Client: My target is a bacterial DUF1579 domain-containing protein, possibly just one domain of it: METKAQREHIWLQQLLGDWTLTGECDMGPAQPASQTTGTEHVRGLGELWVVCEGQGEMPGNAGTGNMLMTLGYDTDKKKFVGSWAGSMMPGMFFYDGQLDAARKVLTLDTEGPSFTGDGTTAKYQDVITIKSKDERTLHSQTLQPDGGWKRFMTATYRRVK

My starting minibinder has 63 residues: MPELRSVTPEELREIFAREGAPMWIVYEILRYADRNGVDEDDPMVKAARRSFERALRRVRSQR

The predicted pose of the binder on its target:
Amino acid sequence: METKAQREHIWLQQLLGDWTLTGECDMGPAQPASQTTGTEHVRGLGELWVVCEGQGEMPGNAGTGNMLMTLGYDTDKKKFVGSWAGSMMPGMFFYDGQLDAARKVLTLDTEGPSFTGDGTTAKYQDVITIKSKDERTLHSQTLQPDGGWKRFMTATYRRVK
Amino acid sequence: MPELRSVTPEELREIFAREGAPMWIVYEILRYADRNGVDEDDPMVKAARRSFERALRRVRSQR
Repeated sequence: METKAQREHIWLQQLLGDWTLTGECDMGPAQPASQTTGTEHVRGLGELWVVCEGQGEMPGNAGTGNMLMTLGYDTDKKKFVGSWAGSMMPGMFFYDGQLDAARKVLTLDTEGPSFTGDGTTAKYQDVITIKSKDERTLHSQTLQPDGGWKRFMTATYRRVK
Repeated sequence: MPELRSVTPEELREIFAREGAPMWIVYEILRYADRNGVDEDDPMVKAARRSFERALRRVRSQR
């Protein structure tokens, strides 16, 4: 049985191709302390999934990190689904996501180890915003004890010409 | 933060690889706070500081 690509699967195909990116800690209007750079190659796994293979500088001259993100859309559950893994940590993140009404912002909900480093879990969001055919951003935020979301990272992706 | 200025790339690599938390983000939060003079009473910064100091002490005590 073959599942035909729906609008949501086709939406993900905007991510396909080769990208350069810059990432930075983003906790407010103040200037970033530093920027890291990287690349990402996004390929299709058939028409229903995208696989994003990233490589970038680790902060503090600690070497190169490699990342793998997989995204799809579950037609039965009517939500985006996916995963993220990085070479700098042993855990895997699993996503559930929703696209906004304007079809420009994909919010991916996940959870994983807390910044406290004590083994507790925290809730995170990775938010992908399409700016144009050749530009997109990802920002990350975590749920605070008071119920608000606090951003901590932004990455800007530009398509390789 | 004196620890932030003294940590080596080798120590950071060990911290990033061993810890179960996203310590590369913790490190970047601390660098952001240090550069911008962010209020050290910020809960995220406080958590990051405790976590990083704990991880660094662990790495250095295992020599």

Where does it sit?

Consultant: Against strands and loops bearing aromatic, methionine and proline side chains. All structures and binding effects here are computed, not measured.

Client: Binder Val26, in helix 3, rests on target Phe115. Would the binder bind better or worse after V26A?

Consultant: Better, by prediction, so this becomes the running best. Alanine only grazes Phe115, but the binder shifts, bringing its Ala21 against target Met89 and Phe93. The smaller side chain may allow that reseating.

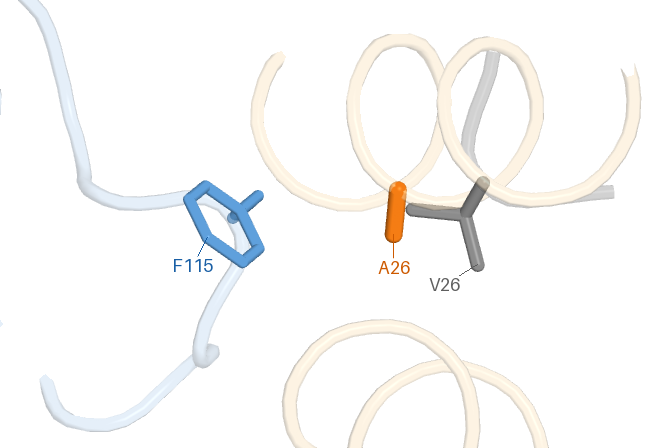
V26A beside target Phe115, with the old side chain gray, the new orange and target residues blue. Throughout, dashed lines are the polar contacts of just the one model drawn; the text follows the consensus of the predictions, so the two can differ.

Client: Binder Tyr27 lies against target Pro59. Should I expect Y27I to leave binding intact, or change it?

Consultant: Change it, for the worse, in the model. Isoleucine still meets Pro59, but a flat ring probably suits proline better.

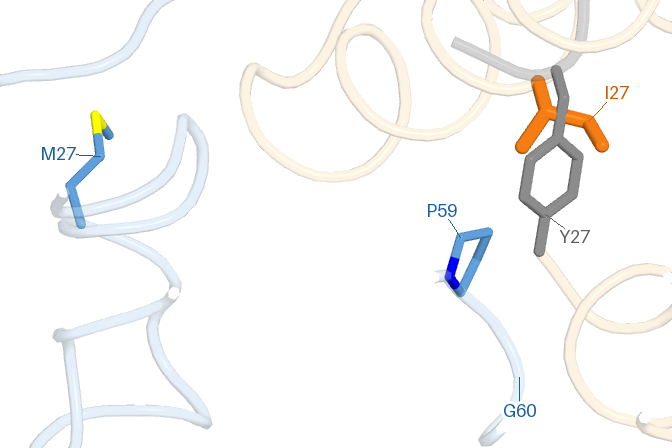
Y27I near target Met27, Pro59 and Gly60.

Client: Binder Tyr32 covers target Arg151, Phe152 and Met153. Would Y32N bind weaker than the running best, or stronger?

Consultant: Much weaker is the prediction. Asparagine hardly reaches Phe152, apparently too small to cover that strand.

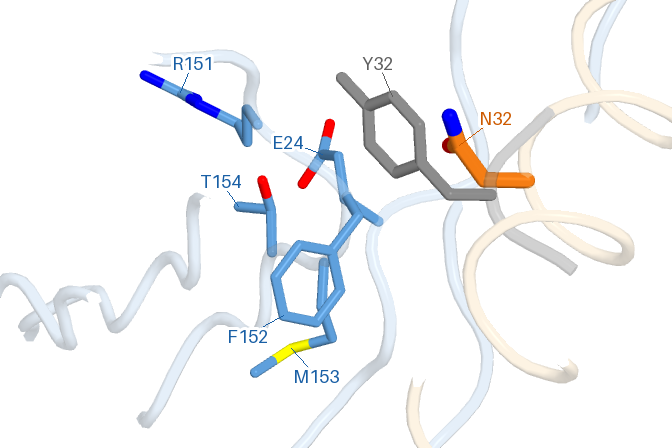
Y32N near target Arg151, Phe152 and Met153.

Client: Binder Ile29 touches target Phe115 and Phe152. Better or worse after I29L+Y32N, replacing that tyrosine too?

Consultant: Far worse, as modelled. Leucine keeps both partners and adds target Met27, while asparagine moves to target Cys25 and Met27. Losing the tyrosine could suffice to explain it.

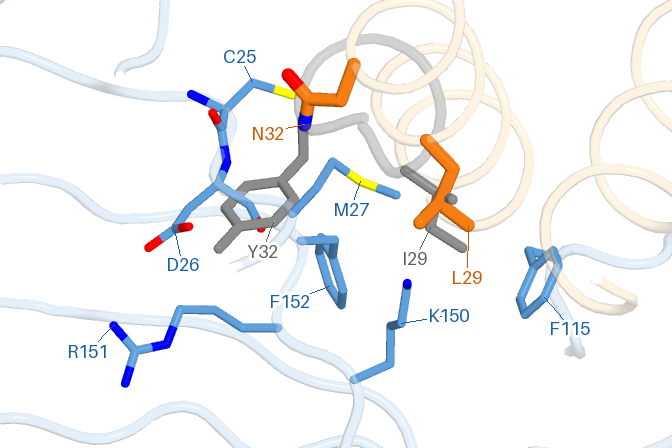
I29L+Y32N near target Met27, Phe115 and Phe152.

Client: Binder Arg54, in helix 4, hydrogen-bonds to target Thr116's backbone. Should R54N leave binding intact?

Consultant: Intact, by prediction, though it isn't carried forward. Asparagine makes no lasting contact, so that bond seems dispensable.

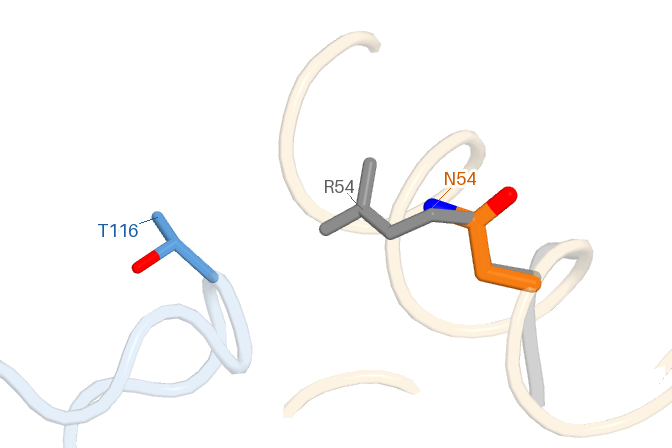
R54N near target Thr116.

Client: Binder Arg13 hydrogen-bonds to target Ala62's backbone, and binder Ile25 nestles among target Phe93, Phe115, Tyr124 and Phe152. Would R13M+I25W bind weaker or stronger?

Consultant: Far weaker, the model suggests, and the binder cannot be placed reliably. Tryptophan may overfill that aromatic pocket, though the two changes aren't separated.

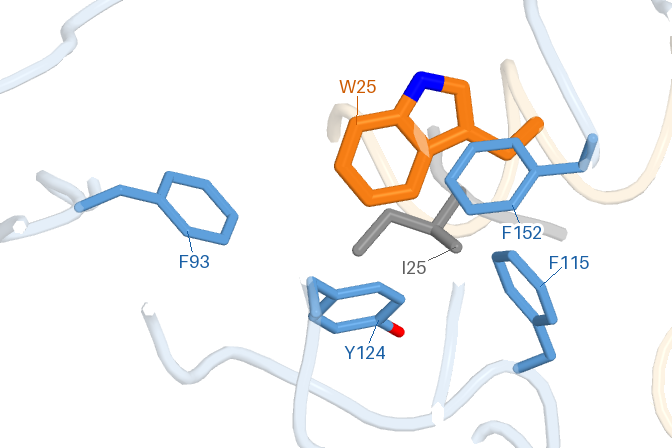
I25W among target Phe93, Phe115, Tyr124 and Phe152.

Client: Binder Arg35 touches target Glu24 and Cys25. Better or worse after Y32S+R35Q, which also removes the strand-covering tyrosine?

Consultant: Much worse, computationally. Serine meets target Cys25 and hydrogen-bonds to target Met27's backbone, while glutamine just brushes Cys25. Uncovering the strand probably costs again.

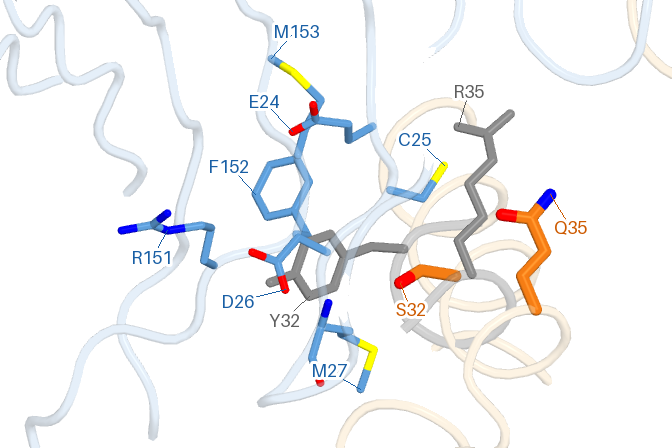
Y32S+R35Q near target Cys25, Met27 and Phe152.

Client: Should I29M, at the binder position against target Phe115 and Phe152, leave binding intact or change it?

Consultant: Predicted binding falls sharply. Methionine keeps both and adds target Thr142, but binder Ile25 loses target Phe93, and binder Glu28 loses Phe152. The longer chain may unsettle its neighbours.

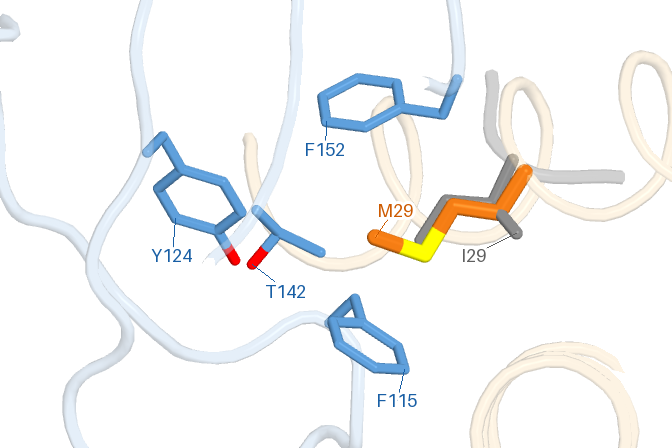
I29M near target Phe115, Thr142 and Phe152.

Client: Binder Glu28 touches target Phe152, while binder Arg31 touches target Pro59 and Cys25, hydrogen-bonding to the latter's backbone. Would E28T+R31V bind weaker or stronger?

Consultant: Stronger, by prediction, and both join the running best. Threonine contacts target Phe152 and Met153, and valine keeps Pro59. Compact, uncharged residues plausibly suit this greasy surface, though neither earns the credit alone.

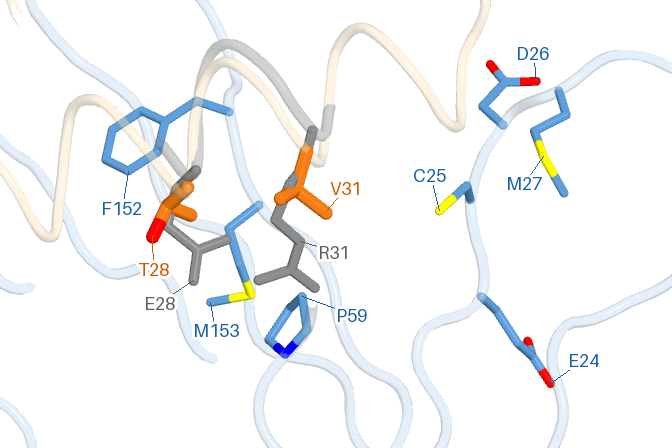
E28T+R31V near target Pro59, Phe152 and Met153.

Client: Binder Thr28 and Tyr32 now share target Phe152 and Met153. Better or worse after T28L+Y32N?

Consultant: Neither; modelled binding is similar, so the running best stands. Both new residues touch Phe152. Leucine might offset the missing ring, but the contacts don't explain how.

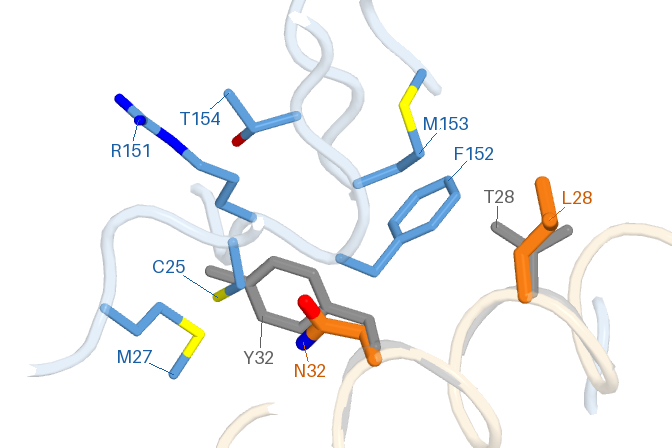
T28L+Y32N near target Phe152 and Met153.

Client: Binder Ile15, in helix 2, has no stable target contact, and binder Pro22 touches target Pro113. Should I15L+P22R leave binding intact, or change it?

Consultant: Change it, for the better, the model says, so both carry forward. Leu15 still lacks a partner and Arg22 keeps Pro113. Elsewhere, binder Val7 gains a backbone hydrogen bond to target Asn61, binder Leu12 reaches Asn61, and binder Phe16 reaches target Met89. The benefit may be indirect.

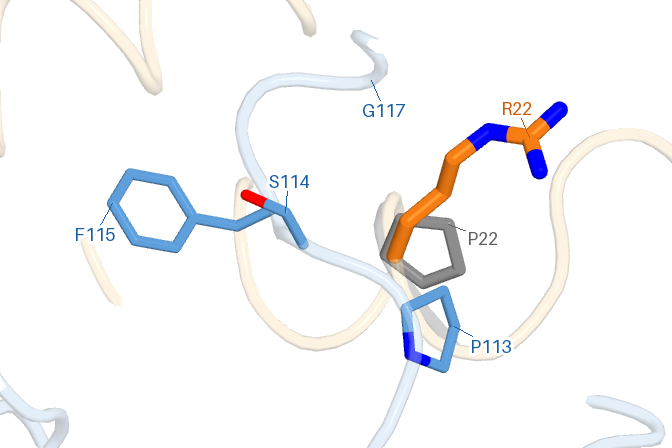
P22R near target Pro113 and Phe115.

Client: Binder Arg22 sits on target Pro113, while binder Glu53 has no consistent partner. Would R22L+E53R bind weaker or stronger?

Consultant: Probably neither; predictions are roughly equal, and the running best stays. Leucine keeps Pro113 and adds target Gly117, suggesting position 22 needn't be charged.

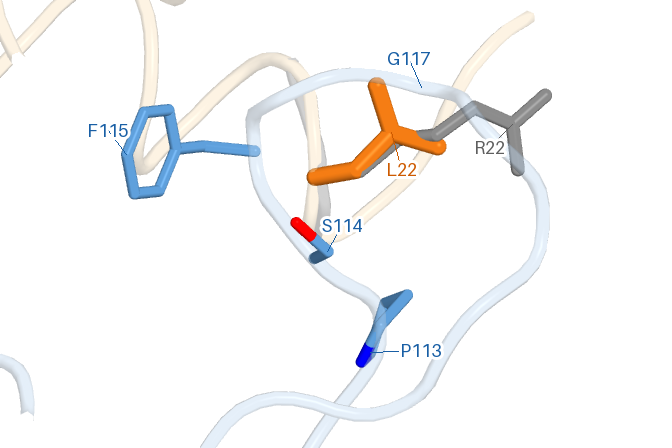
R22L near target Pro113 and Gly117.

Client: Binder Arg35 now forms a salt bridge with target Asp26. Binder Ser51 hydrogen-bonds to target Phe115's backbone and touches target Thr116. Better or worse after R35P+S51T?

Consultant: Far worse, as computed. The binder shifts and proline loses contact, although threonine bonds to both Phe115 and Thr116 backbones. Proline is the likelier cause, removing the bridge and perhaps distorting helix 3.

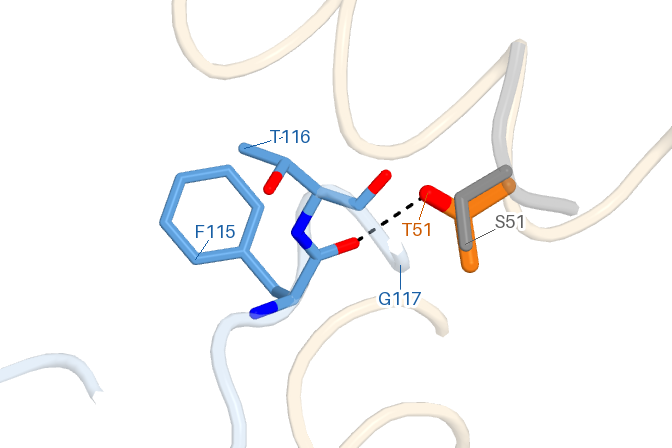
S51T near target Phe115 and Thr116.

Client: Binder Asn36 skims target Gly28, and binder Met44 lies against target Phe115 and Lys150. Should N36E+M44S leave binding intact?

Consultant: No, it is expected to worsen. Glutamate finds no regular partner. Serine keeps methionine's partners but presumably buries less of them.

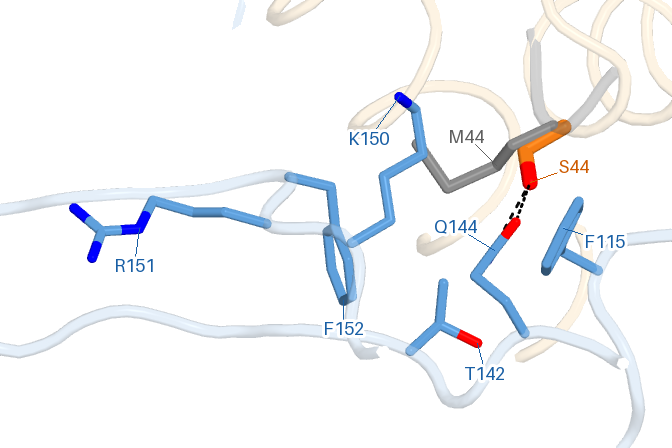
M44S near target Phe115 and Lys150.

Client: Binder Trp24 contacts target Met58, Pro59, Met88 and Met89. Would W24F bind weaker or stronger?

Consultant: About equally, by prediction, so tryptophan stays. Phenylalanine retains all but Met58, so a smaller aromatic ring seems sufficient.

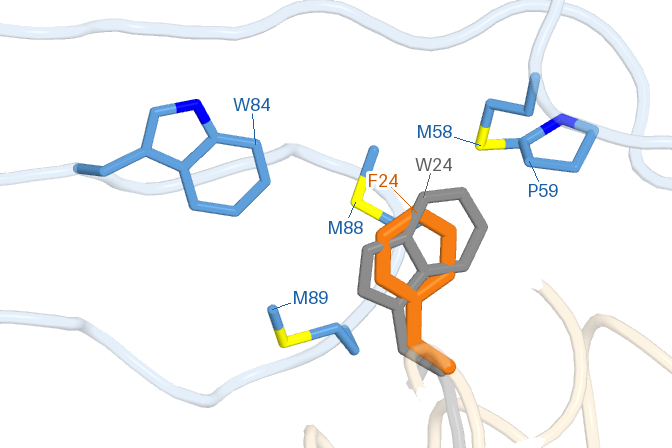
W24F near target Met58, Pro59, Met88 and Met89.

Client: Binder Tyr32 still covers the target's Phe152 strand, and binder Ser51 bonds to target Phe115. Better or worse after Y32N+S51V?

Consultant: Much worse, in the model. Asparagine touches only target Met153, and valine rests on target Thr116 without the hydrogen bond. Both losses may contribute.

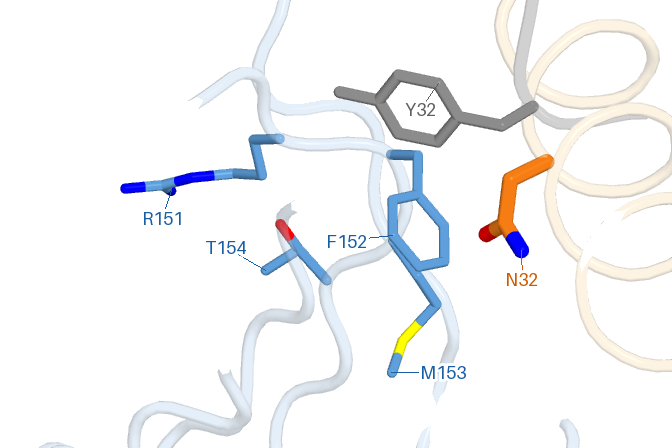
Y32N beside target Arg151 through Thr154.

Client: Binder Thr8, in a loop, grazes target Asn61, and binder Leu12 touches target Asn61 and Ala62. Should T8Y+L12N leave binding intact, or change it?

Consultant: Change it, with a large predicted loss. Tyrosine makes no stable contact. Asparagine keeps Ala62 and bonds to target Gly60's backbone, but binder Val7 loses its bond. A polar residue may seat this target loop poorly.

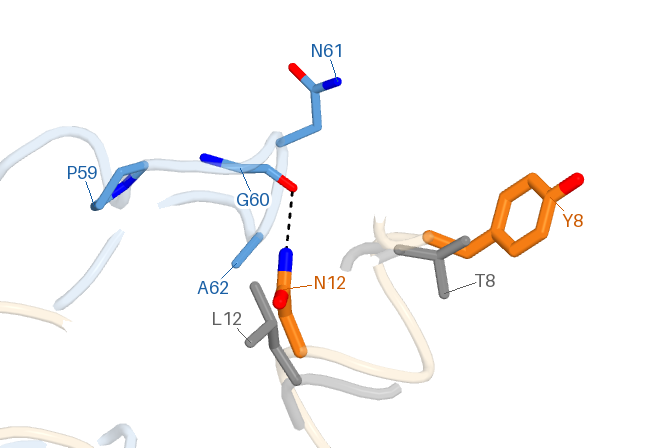
T8Y+L12N near target Gly60, Asn61 and Ala62.

Client: Binder Ala26 scarcely meets target Phe115. Would A26I+Y32N, also taking tyrosine off the strand, bind weaker or stronger?

Consultant: Weaker, the prediction says. Isoleucine presses on Phe115, while asparagine touches only target Phe152, bonding to its backbone. Those contacts apparently don't replace the ring's coverage.

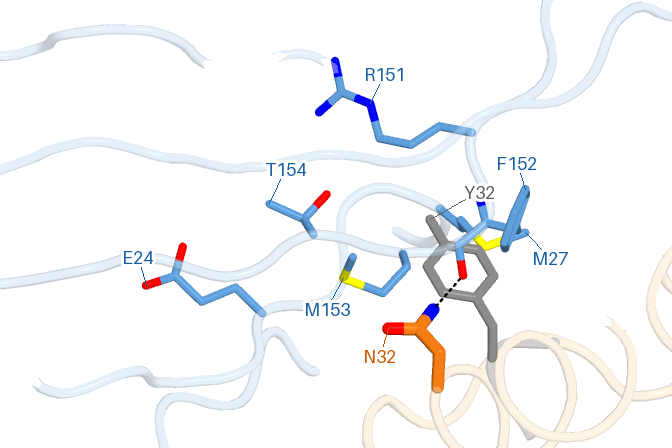
Y32N near target Met27, Phe152 and Met153.

Client: Which design is best overall?

Consultant: The one carrying I15L+P22R+V26A+E28T+R31V, with a confidently modelled interface and far better predicted binding than the start: MPELRSVTPEELRELFAREGARMWIAYTILVYADRNGVDEDDPMVKAARRSFERALRRVRSQR

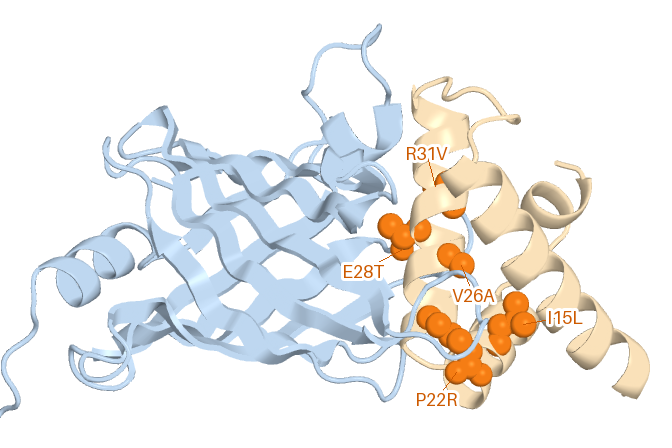
The final complex, target pale blue and binder pale orange, with changed side chains as orange spheres.

Client: What does this target want from a binder?

Consultant: The predictions favor a largely hydrophobic face on helix 3. Binder Ile25 and Ile29 fit against target Phe115 and Phe152, Tyr32 covers the Phe152 strand, and Tyr27 meets target Pro59. Binder position 24 takes tryptophan or phenylalanine against the target's methionines. Small alanine is favored at 26, and the uncharged threonine and valine pair at 28 and 31.

Around that core, they favor keeping binder Leu12, Arg35, Met44 and Ser51, plus Leu15 with Arg22, though that evidence comes from paired changes. Avoid methionine at 29, isoleucine at 27 and small polar residues at 32, tolerated only when asparagine accompanies Leu28. Tryptophan at 25 and proline at 35 are probably best avoided too.